# Antibody Fv variants against a bacterial ABM domain-containing protein

The target is a bacterial ABM domain-containing protein: MTSALIARYHVVPGNAARVEDALRAMAERVKADEPACLIYNANVDPDNENLYCLYEVYTDEDAVAAHRETPHFKEFIESIIVPVLEKRERELYRQVIG

The starting Fv, numbered sequentially along each chain: VH: QVQLVQSGAEVKKPGASVKVSCKASGYTFTAFDINWMRQAPGQGLEWMGWINTLSGDTTYADKFQGRVTFTLDTSISTAYMELSRLRSDDTAVYYCARELKAWDGYLDYWGQGTLVTVSS VL: DVVMTQSPLSLPVTLGQPASISCRSSQSLRKPNRGDELHWYLQKPGQSPQLLIYLAKQRASGVPDRFSGSGSGTDFTLKISRVEAEDVGVYYCMQSSNEPFTFGQGTKLEIK

Computed backbone of the complex, before any changes:
């Protein structure tokens, strides 16, 4: 089932530029190497420069799991972004209209 | 390679304290929180709590509140668990395990375990 | 605290036959729009636990495809399609939906 994932990255103040640079590089690798990821958009809250919202759409839940095992996930998400997050929130939806 | 290496086995008397170390290598230490579990001989697993490796914030299971303290030395990628006022039913293997921060709550790598024996 | 109940607690199996382990939680592990935070671990004799399945259904890296997870909400199942000798050990389900994290009692799988 096509899955939509929304994630909110609450970035430690002072780290937004570093996170955004990593997300740009991550998005390039996702689009190049993960054909089962149909959409990968990073957005920032216009009223909170430290709050990023990731909108991701995958062909199924197996593709969501595979995303976490990629070298670029380890390189950008694990090594750069997660260490400077105050918290991350995640919501998973079944896509019904797309 | 990801490793969590714990300190060696300990024998303690009732009323004493024990401090178990958990040294991480092969990954970015502050990307993962450290959870502590224990397992009494022949028994199941019991979660003791966790420590946020970025902030140092801790959560302790109610059963251990007031007797357990989690600490960090991030300069050597090491977490510590100290359990005080030991009693014989604290005899167990103690484990550390890592959890990717704010992801999905699963513990992907575990230390080898530290046997703590409490006997008079 | 969320109580996790496994059945059976002892599971003798003939080599090559399927096995099935049930895990039930005292309340739903599904948070709105977040999925089921239910995980399975195997503790082989003399070893520390190792992750098998996370989020009810996802195999951890290196776990053979004969292992599968299913279920949602309060009822979860781990299946082994064809048991091998290396599968011997104690299987634990764990929930991380609510603190404290809690484990099932364990299911000891043995070859008969």
């Amino acid at each position: 089932m096509t899955s939509a994932l929304i994630a909110r990255y609450h970035v430690v103040p002072g780290n937004a530029a570093r996170v955004e640079d990593a997300l740009r590089a991550m998005a390039e690798r996702v689009k190049a190497d993960e054909p089962a990821c149909l959409i990968y958009n990073a957005n920032v809250d216009p009223d909170n420069e430290n709050l990023y919202c990731l909108y991701e759409v995958y062909t199924d839940e197996d593709a969501v799991a595979a995303h976490r095992e990629t070298p670029h996930f380890k390189e950008f998400i694990e090594s750069i972004i997660v260490p400077v997050l105050e918290k991350r929130e995640r919501e998973l939806y079944r896509q019904v209209i797309g | 390679q990801v490793q969590l290496v714990q300190s060696g086995a300990e024998v303690k008397k009732p009323g004493a304290s024990v401090k178990v170390s958990c040294k991480a290598s092969g990954y970015t230490f502050t990307a993962f929180d450290i959870n502590w579990m224990r397992q009494a001989p022949g028994q199941g697993l019991e979660w003791m709590g966790w420590i946020n490796t970025l902030s140092g914030d801790t959560t302790y299971a109610d059963k251990f509140q007031g007797r357990v303290t989690f600490t960090l030395d991030t300069s050597i990628s090491t977490a510590y668990m100290e359990l005080s006022r030991l009693r014989s039913d604290d005899t167990a293997v103690y484990y550390c395990a890592r959890e990717l921060k704010a992801w999905d709550g699963y513990l992907d790598y575990w230390g080898q375990g530290t046997l703590v024996t409490v006997s008079s | 605290d969320v109580v996790m109940t496994q059945s059976p607690l002892s599971l003798p199996v003939t080599l090559g036959q399927p096995a099935s382990i049930s895990c039930r939680s005292s309340q739903s592990l599904r948070k709105p729009n977040r999925g089921d935070e239910l995980h399975w671990y195997l503790q082989k004799p003399g070893q520390s636990p190792q992750l098998l399945i996370y989020l009810a259904k996802q195999r951890a890296s290196g776990v053979p495809d004969r292992f599968s997870g299913s279920g949602s909400g309060t009822d979860f199942t781990l299946k082994i399609s064809r048991v091998e000798a290396e599968d011997v050990g104690v299987y634990y389900c764990m929930q991380s939906s609510n603190e404290p994290f809690t484990f099932g009692q364990g299911t000891k799988l043995e070859i008969k």

Every structure and outcome here is a computed prediction, with nothing measured in a laboratory.

## Heavy A31→G and heavy L100→F

Each candidate is compared with the parent, the best design so far. In the starting Fv, heavy A31 in CDR-H1 touches target V82 and P83, and heavy L100 in CDR-H3 touches target F73 and V82. Does this pair of replacements help, hurt or make no difference?

It hurts predicted binding badly and is dropped. No reliable pose emerges. Glycine may loosen its loop, or phenylalanine may crowd the interface, but the effects cannot be separated.

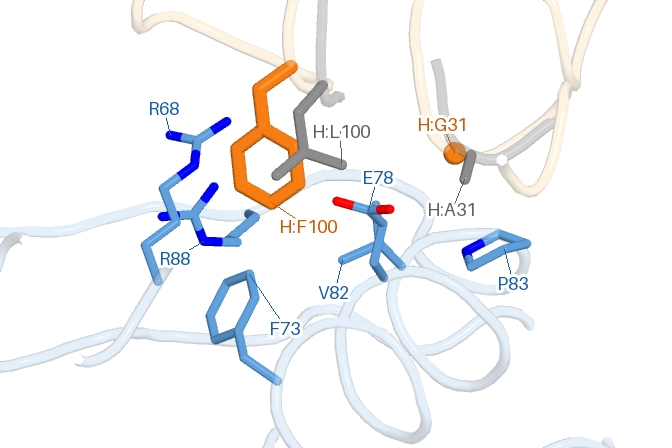
Heavy A31→G and L100→F near target F73, V82 and P83, with old side chains gray, new ones orange and target residues blue. These views use one predicted model apiece and draw its polar contacts as dashes; the text goes by what most predictions agree on, which may be fewer bonds.

## Light N33→F

Light N33 in CDR-L1 lies against target E91 and Y93 and shares a backbone-to-backbone hydrogen bond with target L92. How does phenylalanine rate here?

Neutral for predicted binding, most likely, so the parent stays. The local contacts persist, as suits a pairing made through the backbone. Elsewhere, heavy A102 loses its hydrogen bond to target R88, and heavy W103 leaves target I77.

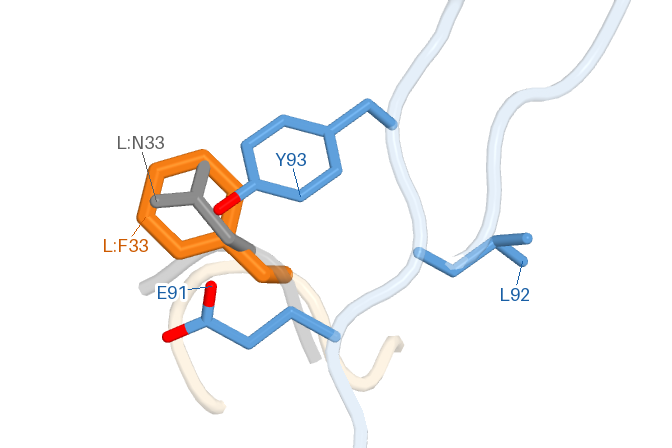
Light N33→F beside target E91, L92 and Y93.

## Light L55→Y

Light L55 in CDR-L2 has no consistent contact with the target. Would tyrosine make a stronger or a weaker candidate?

Far weaker, the prediction suggests, and leucine stays. The complex cannot be modelled with confidence, and contacts do not explain why. The larger ring might disturb neighbouring binder loops.

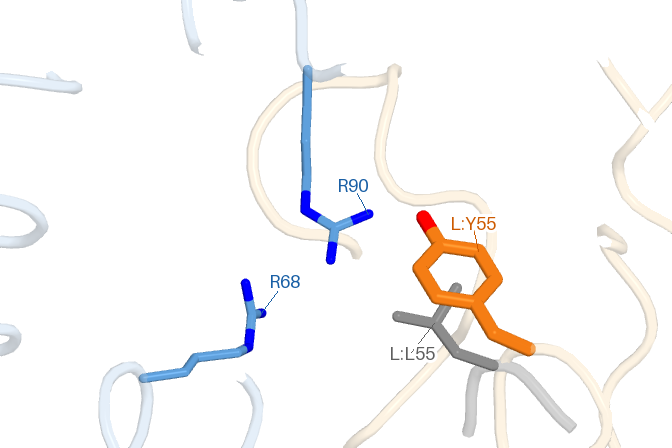
Light L55→Y with target R68 and R90.

## Heavy F32→T

Heavy F32 in CDR-H1 rests against target E78. Does threonine tend to improve or spoil binding?

It tends to spoil modelled binding severely, so the parent is kept. The Fv finds no definite placement. A short, branched side chain probably cannot fill the space the ring occupies beside the target helix.

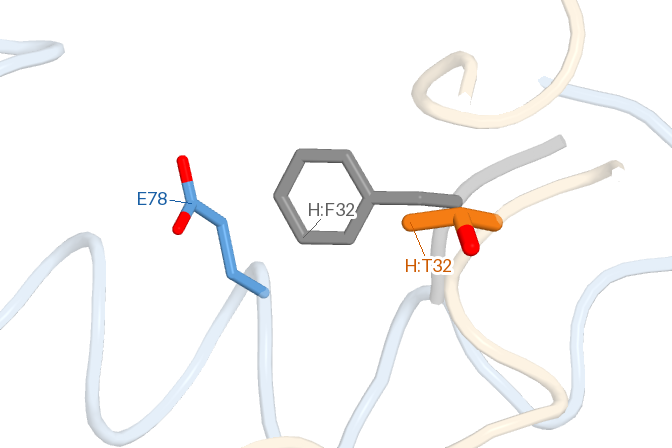
Heavy F32→T beside target E78.

## Heavy A31→N

Heavy A31 offers a small methyl group near target V82 and P83. Is binding preserved with asparagine?

No, it is predicted to fall sharply, and alanine stays. The pose becomes uncertain. A larger, polar amide plausibly fits poorly against these nonpolar residues.

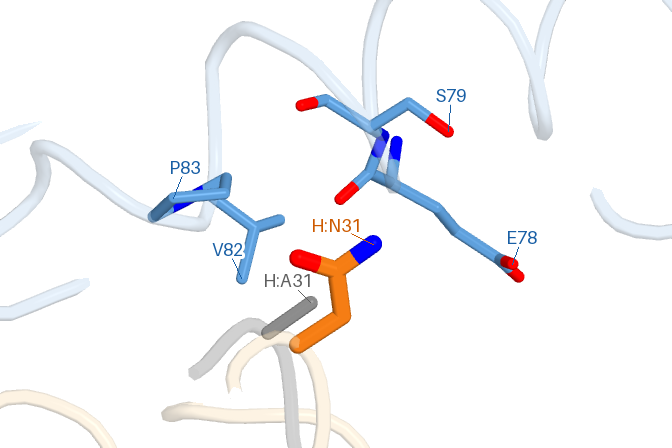
Heavy A31→N near target E78, S79, V82 and P83.

## Heavy W103→A

Heavy W103 in CDR-H3 sits among target R68, F73, I77 and R88. What does alanine mean for target engagement?

Much weaker engagement is expected, and the candidate is set aside without a dependable pose. An indole can cover both hydrophobic side chains and the flat faces of arginines, which a methyl group presumably cannot reach.

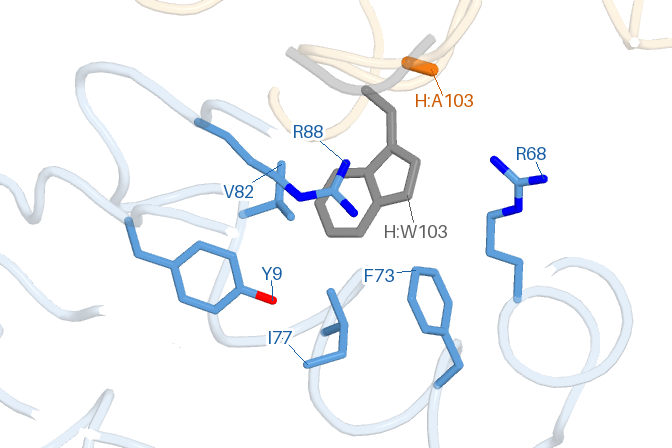
Heavy W103→A among target R68, F73, I77 and R88.

## Heavy W103→G

Glycine takes the place of the same tryptophan, which meets target R68, F73, I77 and R88. Is this helpful, harmful or neutral?

Very harmful to computed binding, so tryptophan stays. Again no trustworthy pose appears. Since alanine fares similarly, the missing ring is a likelier cause than glycine's flexibility.

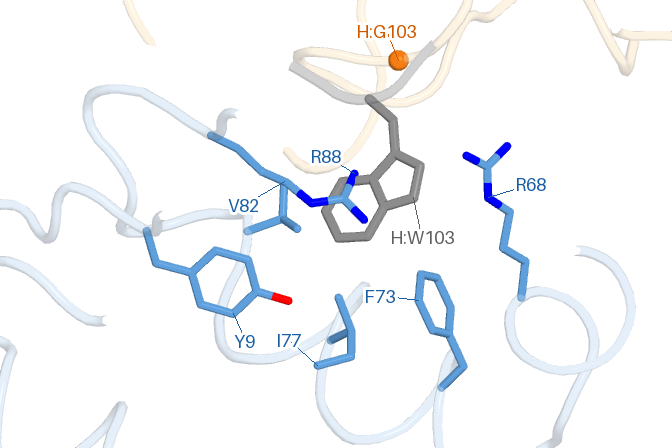
Heavy W103→G among target R68, F73, I77 and R88.

## Heavy L100→S and light Q58→Y

Heavy L100 touches target F73 and V82, while light Q58 in CDR-L2 touches target A65. How does this pair rate as a modification?

Most likely neutral for modelled binding, and it is not carried forward. Light Y58 reaches target D62 as well as A65, while heavy S100 makes no lasting contact. Heavy A102 gains target F73, heavy A31 loses target V82, and heavy W103 trades target I77 and R88 for L5 and V64. Gains and losses may cancel.

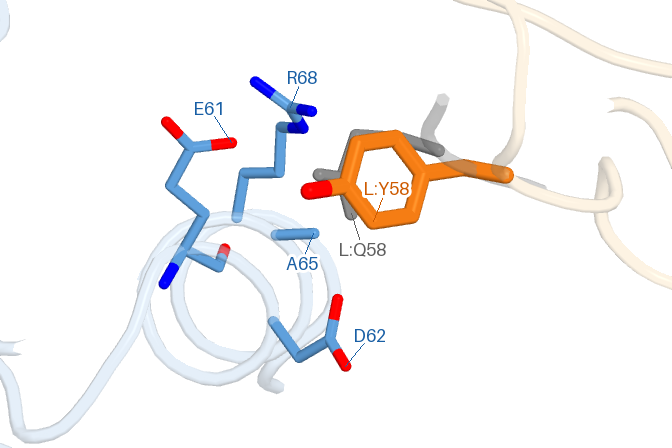
Light Q58→Y near target D62 and A65.

## Heavy A31→V

Valine replaces heavy A31 next to target V82 and P83. Would this candidate bind more strongly or more weakly?

Far more weakly, by prediction, and with no settled pose. Alanine is retained. Nonpolar valine fails as polar asparagine does, which suggests that space is the constraint.

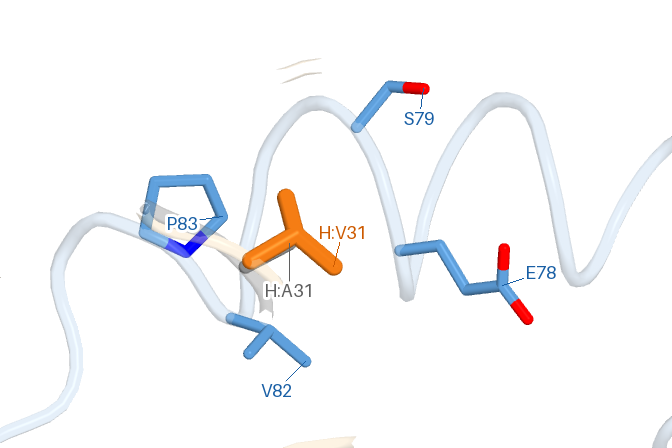
Heavy A31→V near target E78, S79, V82 and P83.

## Heavy A102→T and light N33→L

Heavy A102 in CDR-H3 touches target R88 and hydrogen-bonds to it through the backbone. Light N33 lies along target E91, L92 and Y93. Do these replacements tend to improve or spoil binding?

They are predicted to spoil it greatly, and neither is kept. There is no reliable pose to inspect. Light position 33 tolerates phenylalanine, so threonine's branching near the backbone is a suspect, but neither replacement is tested alone.

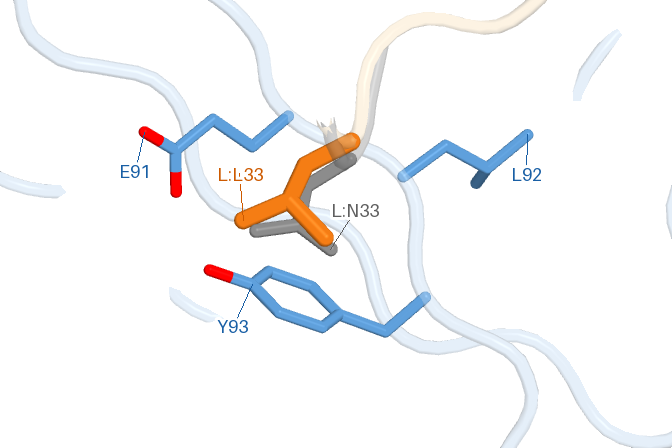
Light N33→L beside target E91, L92 and Y93.

## Heavy T28→V and light G35→F

Heavy T28 in CDR-H1 only grazes target E78, S79 and P83. Light G35 in CDR-L1 has no regular partner on the target. Is binding preserved in this candidate?

Preserved and improved in the prediction, so it becomes the parent. Heavy V28 settles against target S79 and P83, and light F35 meets target E61, R90 and L92. Both add nonpolar surface to the interface, and either or both could account for the gain.

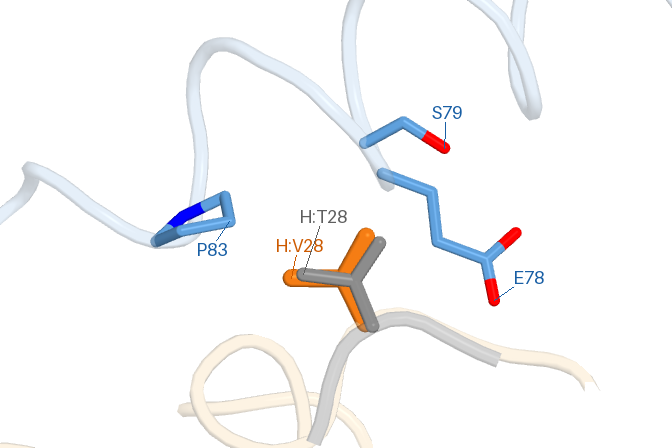
Heavy T28→V near target E78, S79 and P83.

## Light D36→I

Light D36 in CDR-L1 makes no sustained contact with the target. What follows for engagement if it becomes isoleucine?

Stronger engagement is predicted, and this candidate is the new parent. Isoleucine has no steady target partner either, so contacts do not explain the result. Removing the charge or adding a hydrophobic side chain may favor a useful loop shape.

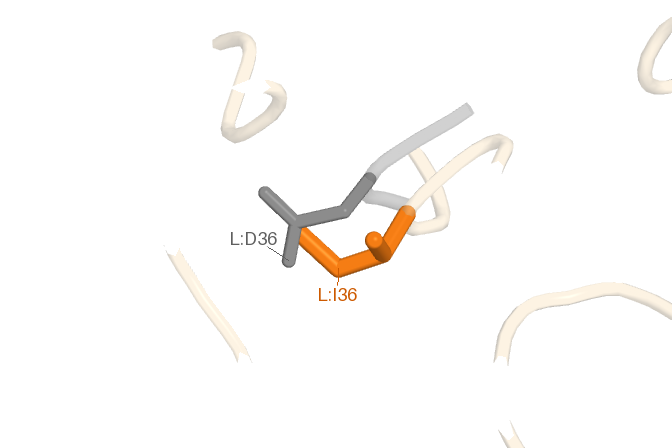
Light D36→I, with no target residue close enough to be drawn.

## Light F35→H

In the parent, light F35 lies against target E61, V64, R90 and L92. Does histidine help, hurt or leave things level?

Predicted binding stays about level, and phenylalanine remains. Histidine keeps only target L92. Heavy L100 picks up target V82, while light R34 comes near the similarly charged target R90. The wider reach of phenylalanine appears dispensable.

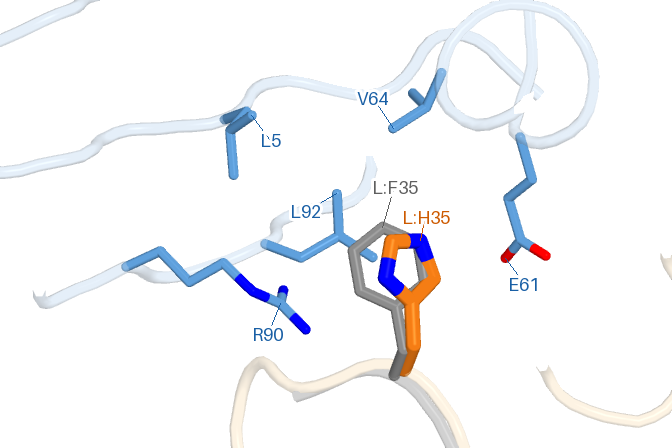
Light F35→H near target E61, V64, R90 and L92.

## Heavy A102→W

Heavy A102 engages only target R88, through packing and a backbone hydrogen bond. How does tryptophan rate in its place?

Highly beneficial to computed binding, and it joins the parent. Heavy W102 keeps the hydrogen bond and spreads over target V82, L85, E86, K87 and R88. Heavy L100 gains contact with target E78 and V82, and the backbone of heavy W103 bonds to target R68. The indole probably covers a stretch of strand that alanine leaves open, seating the whole loop more firmly.

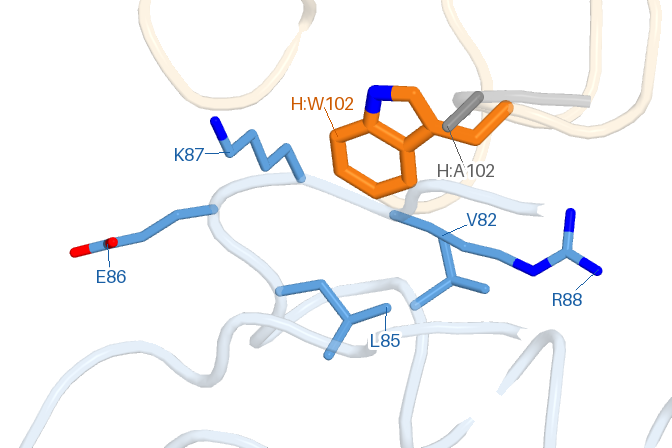
Heavy A102→W with target V82, L85, E86, K87 and R88.

## Heavy L54→P and light Y54→H

Heavy L54 in CDR-H2 just brushes target P83 and L85. Light Y54, a framework residue, hydrogen-bonds to target E69. Would replacing both give a stronger or a weaker candidate?

Weaker, it seems from the prediction, so the parent stands. Neither new residue holds a target contact. Heavy V28 also loses target P83, heavy L100 loses target E78, and heavy W102 loses target V82. Histidine may be too short to reach the glutamate, and proline may distort its loop, but their shares are unknown.

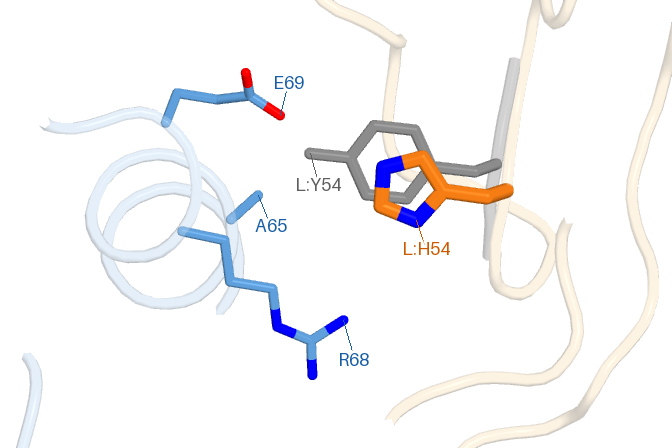
Light Y54→H near target A65, R68 and E69.

## Heavy W103→G alongside heavy W102

Heavy W103 now touches target R68, F73, I77, V82 and R88, with a backbone hydrogen bond to R68. Does glycine tend to improve or spoil binding in this setting?

It tends to spoil predicted binding, though less severely than before, and is not kept. The backbones of heavy G103 and W102 bond to target R90, but the ring's packing is gone. Hydrogen bonds from heavy Y106 to target R68 and from the light N33 side chain to target L92 also disappear. The replacements accumulated in the parent may cushion the loss.

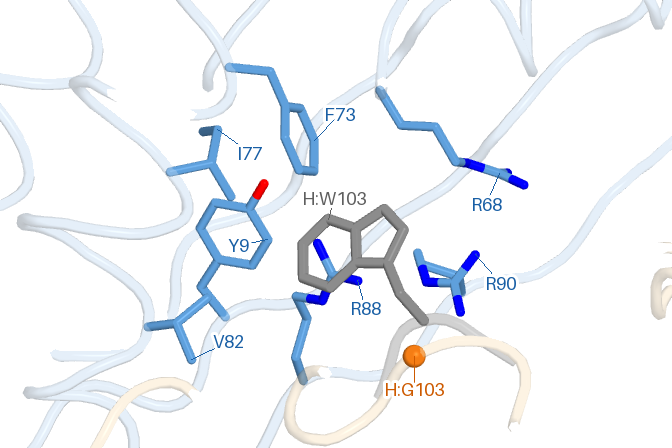
Heavy W103→G among target R68, F73, I77, V82, R88 and R90.

## Heavy Y106→R

Heavy Y106 in CDR-H3 hydrogen-bonds to target R68. Is binding preserved with arginine?

No, modelled binding is reduced, and tyrosine stays. Heavy R106 forms a salt bridge with target E69, but heavy D104 loses its own with target R90, and heavy W103 loses its backbone bond to target R68. Extra positive charge near these target arginines probably unsettles more than the new pairing repays.

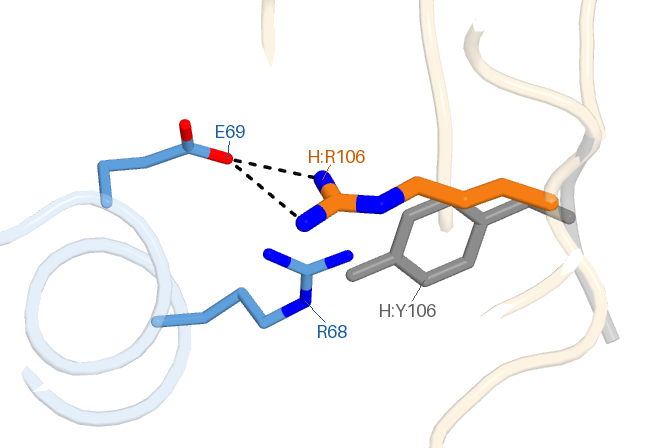
Heavy Y106→R beside target R68 and E69.

## What this target wants from a binder

The best design carries heavy T28→V, heavy A102→W, light G35→F and light D36→I, and its predicted binding is far better than the start's: VH: QVQLVQSGAEVKKPGASVKVSCKASGYVFTAFDINWMRQAPGQGLEWMGWINTLSGDTTYADKFQGRVTFTLDTSISTAYMELSRLRSDDTAVYYCARELKWWDGYLDYWGQGTLVTVSS VL: DVVMTQSPLSLPVTLGQPASISCRSSQSLRKPNRFIELHWYLQKPGQSPQLLIYLAKQRASGVPDRFSGSGSGTDFTLKISRVEAEDVGVYYCMQSSNEPFTFGQGTKLEIK

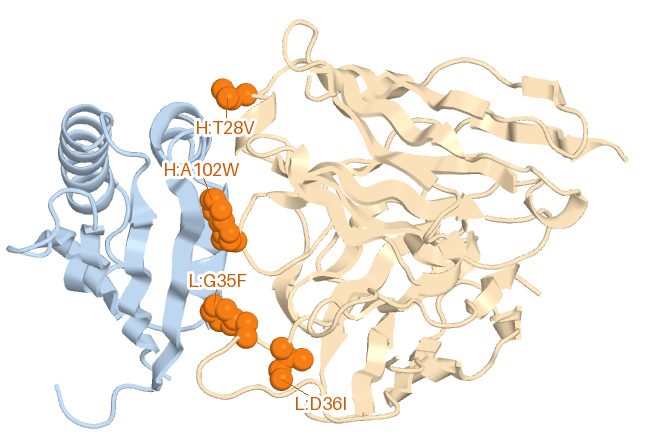
The final complex, with the target pale blue, the binder pale orange and side chains that differ from the start as orange spheres.

The predictions favor an interface centred on CDR-H3. Tryptophan at heavy 102 covers target V82 and the strand from L85 to R88, while tryptophan at heavy 103 sits among target F73, I77 and the nearby arginines. Acidic heavy D104 pairs with target R68 and R90, and tyrosines at heavy 106 and light 54 hydrogen-bond to target R68 and E69 respectively.

Around this centre, they favor a small alanine at heavy 31, phenylalanine at heavy 32 and, away from direct contact, isoleucine at light 36 and leucine at light 55. Nonpolar heavy V28 and light F35 are favored as a pair, although histidine serves about as well at light 35. Light 33 pairs with the backbone of target L92 as either asparagine or phenylalanine.

They disfavor enlarging heavy 31 or light 55, removing the rings at heavy 32 or 103, and placing arginine at heavy 106, even though it makes a new salt bridge.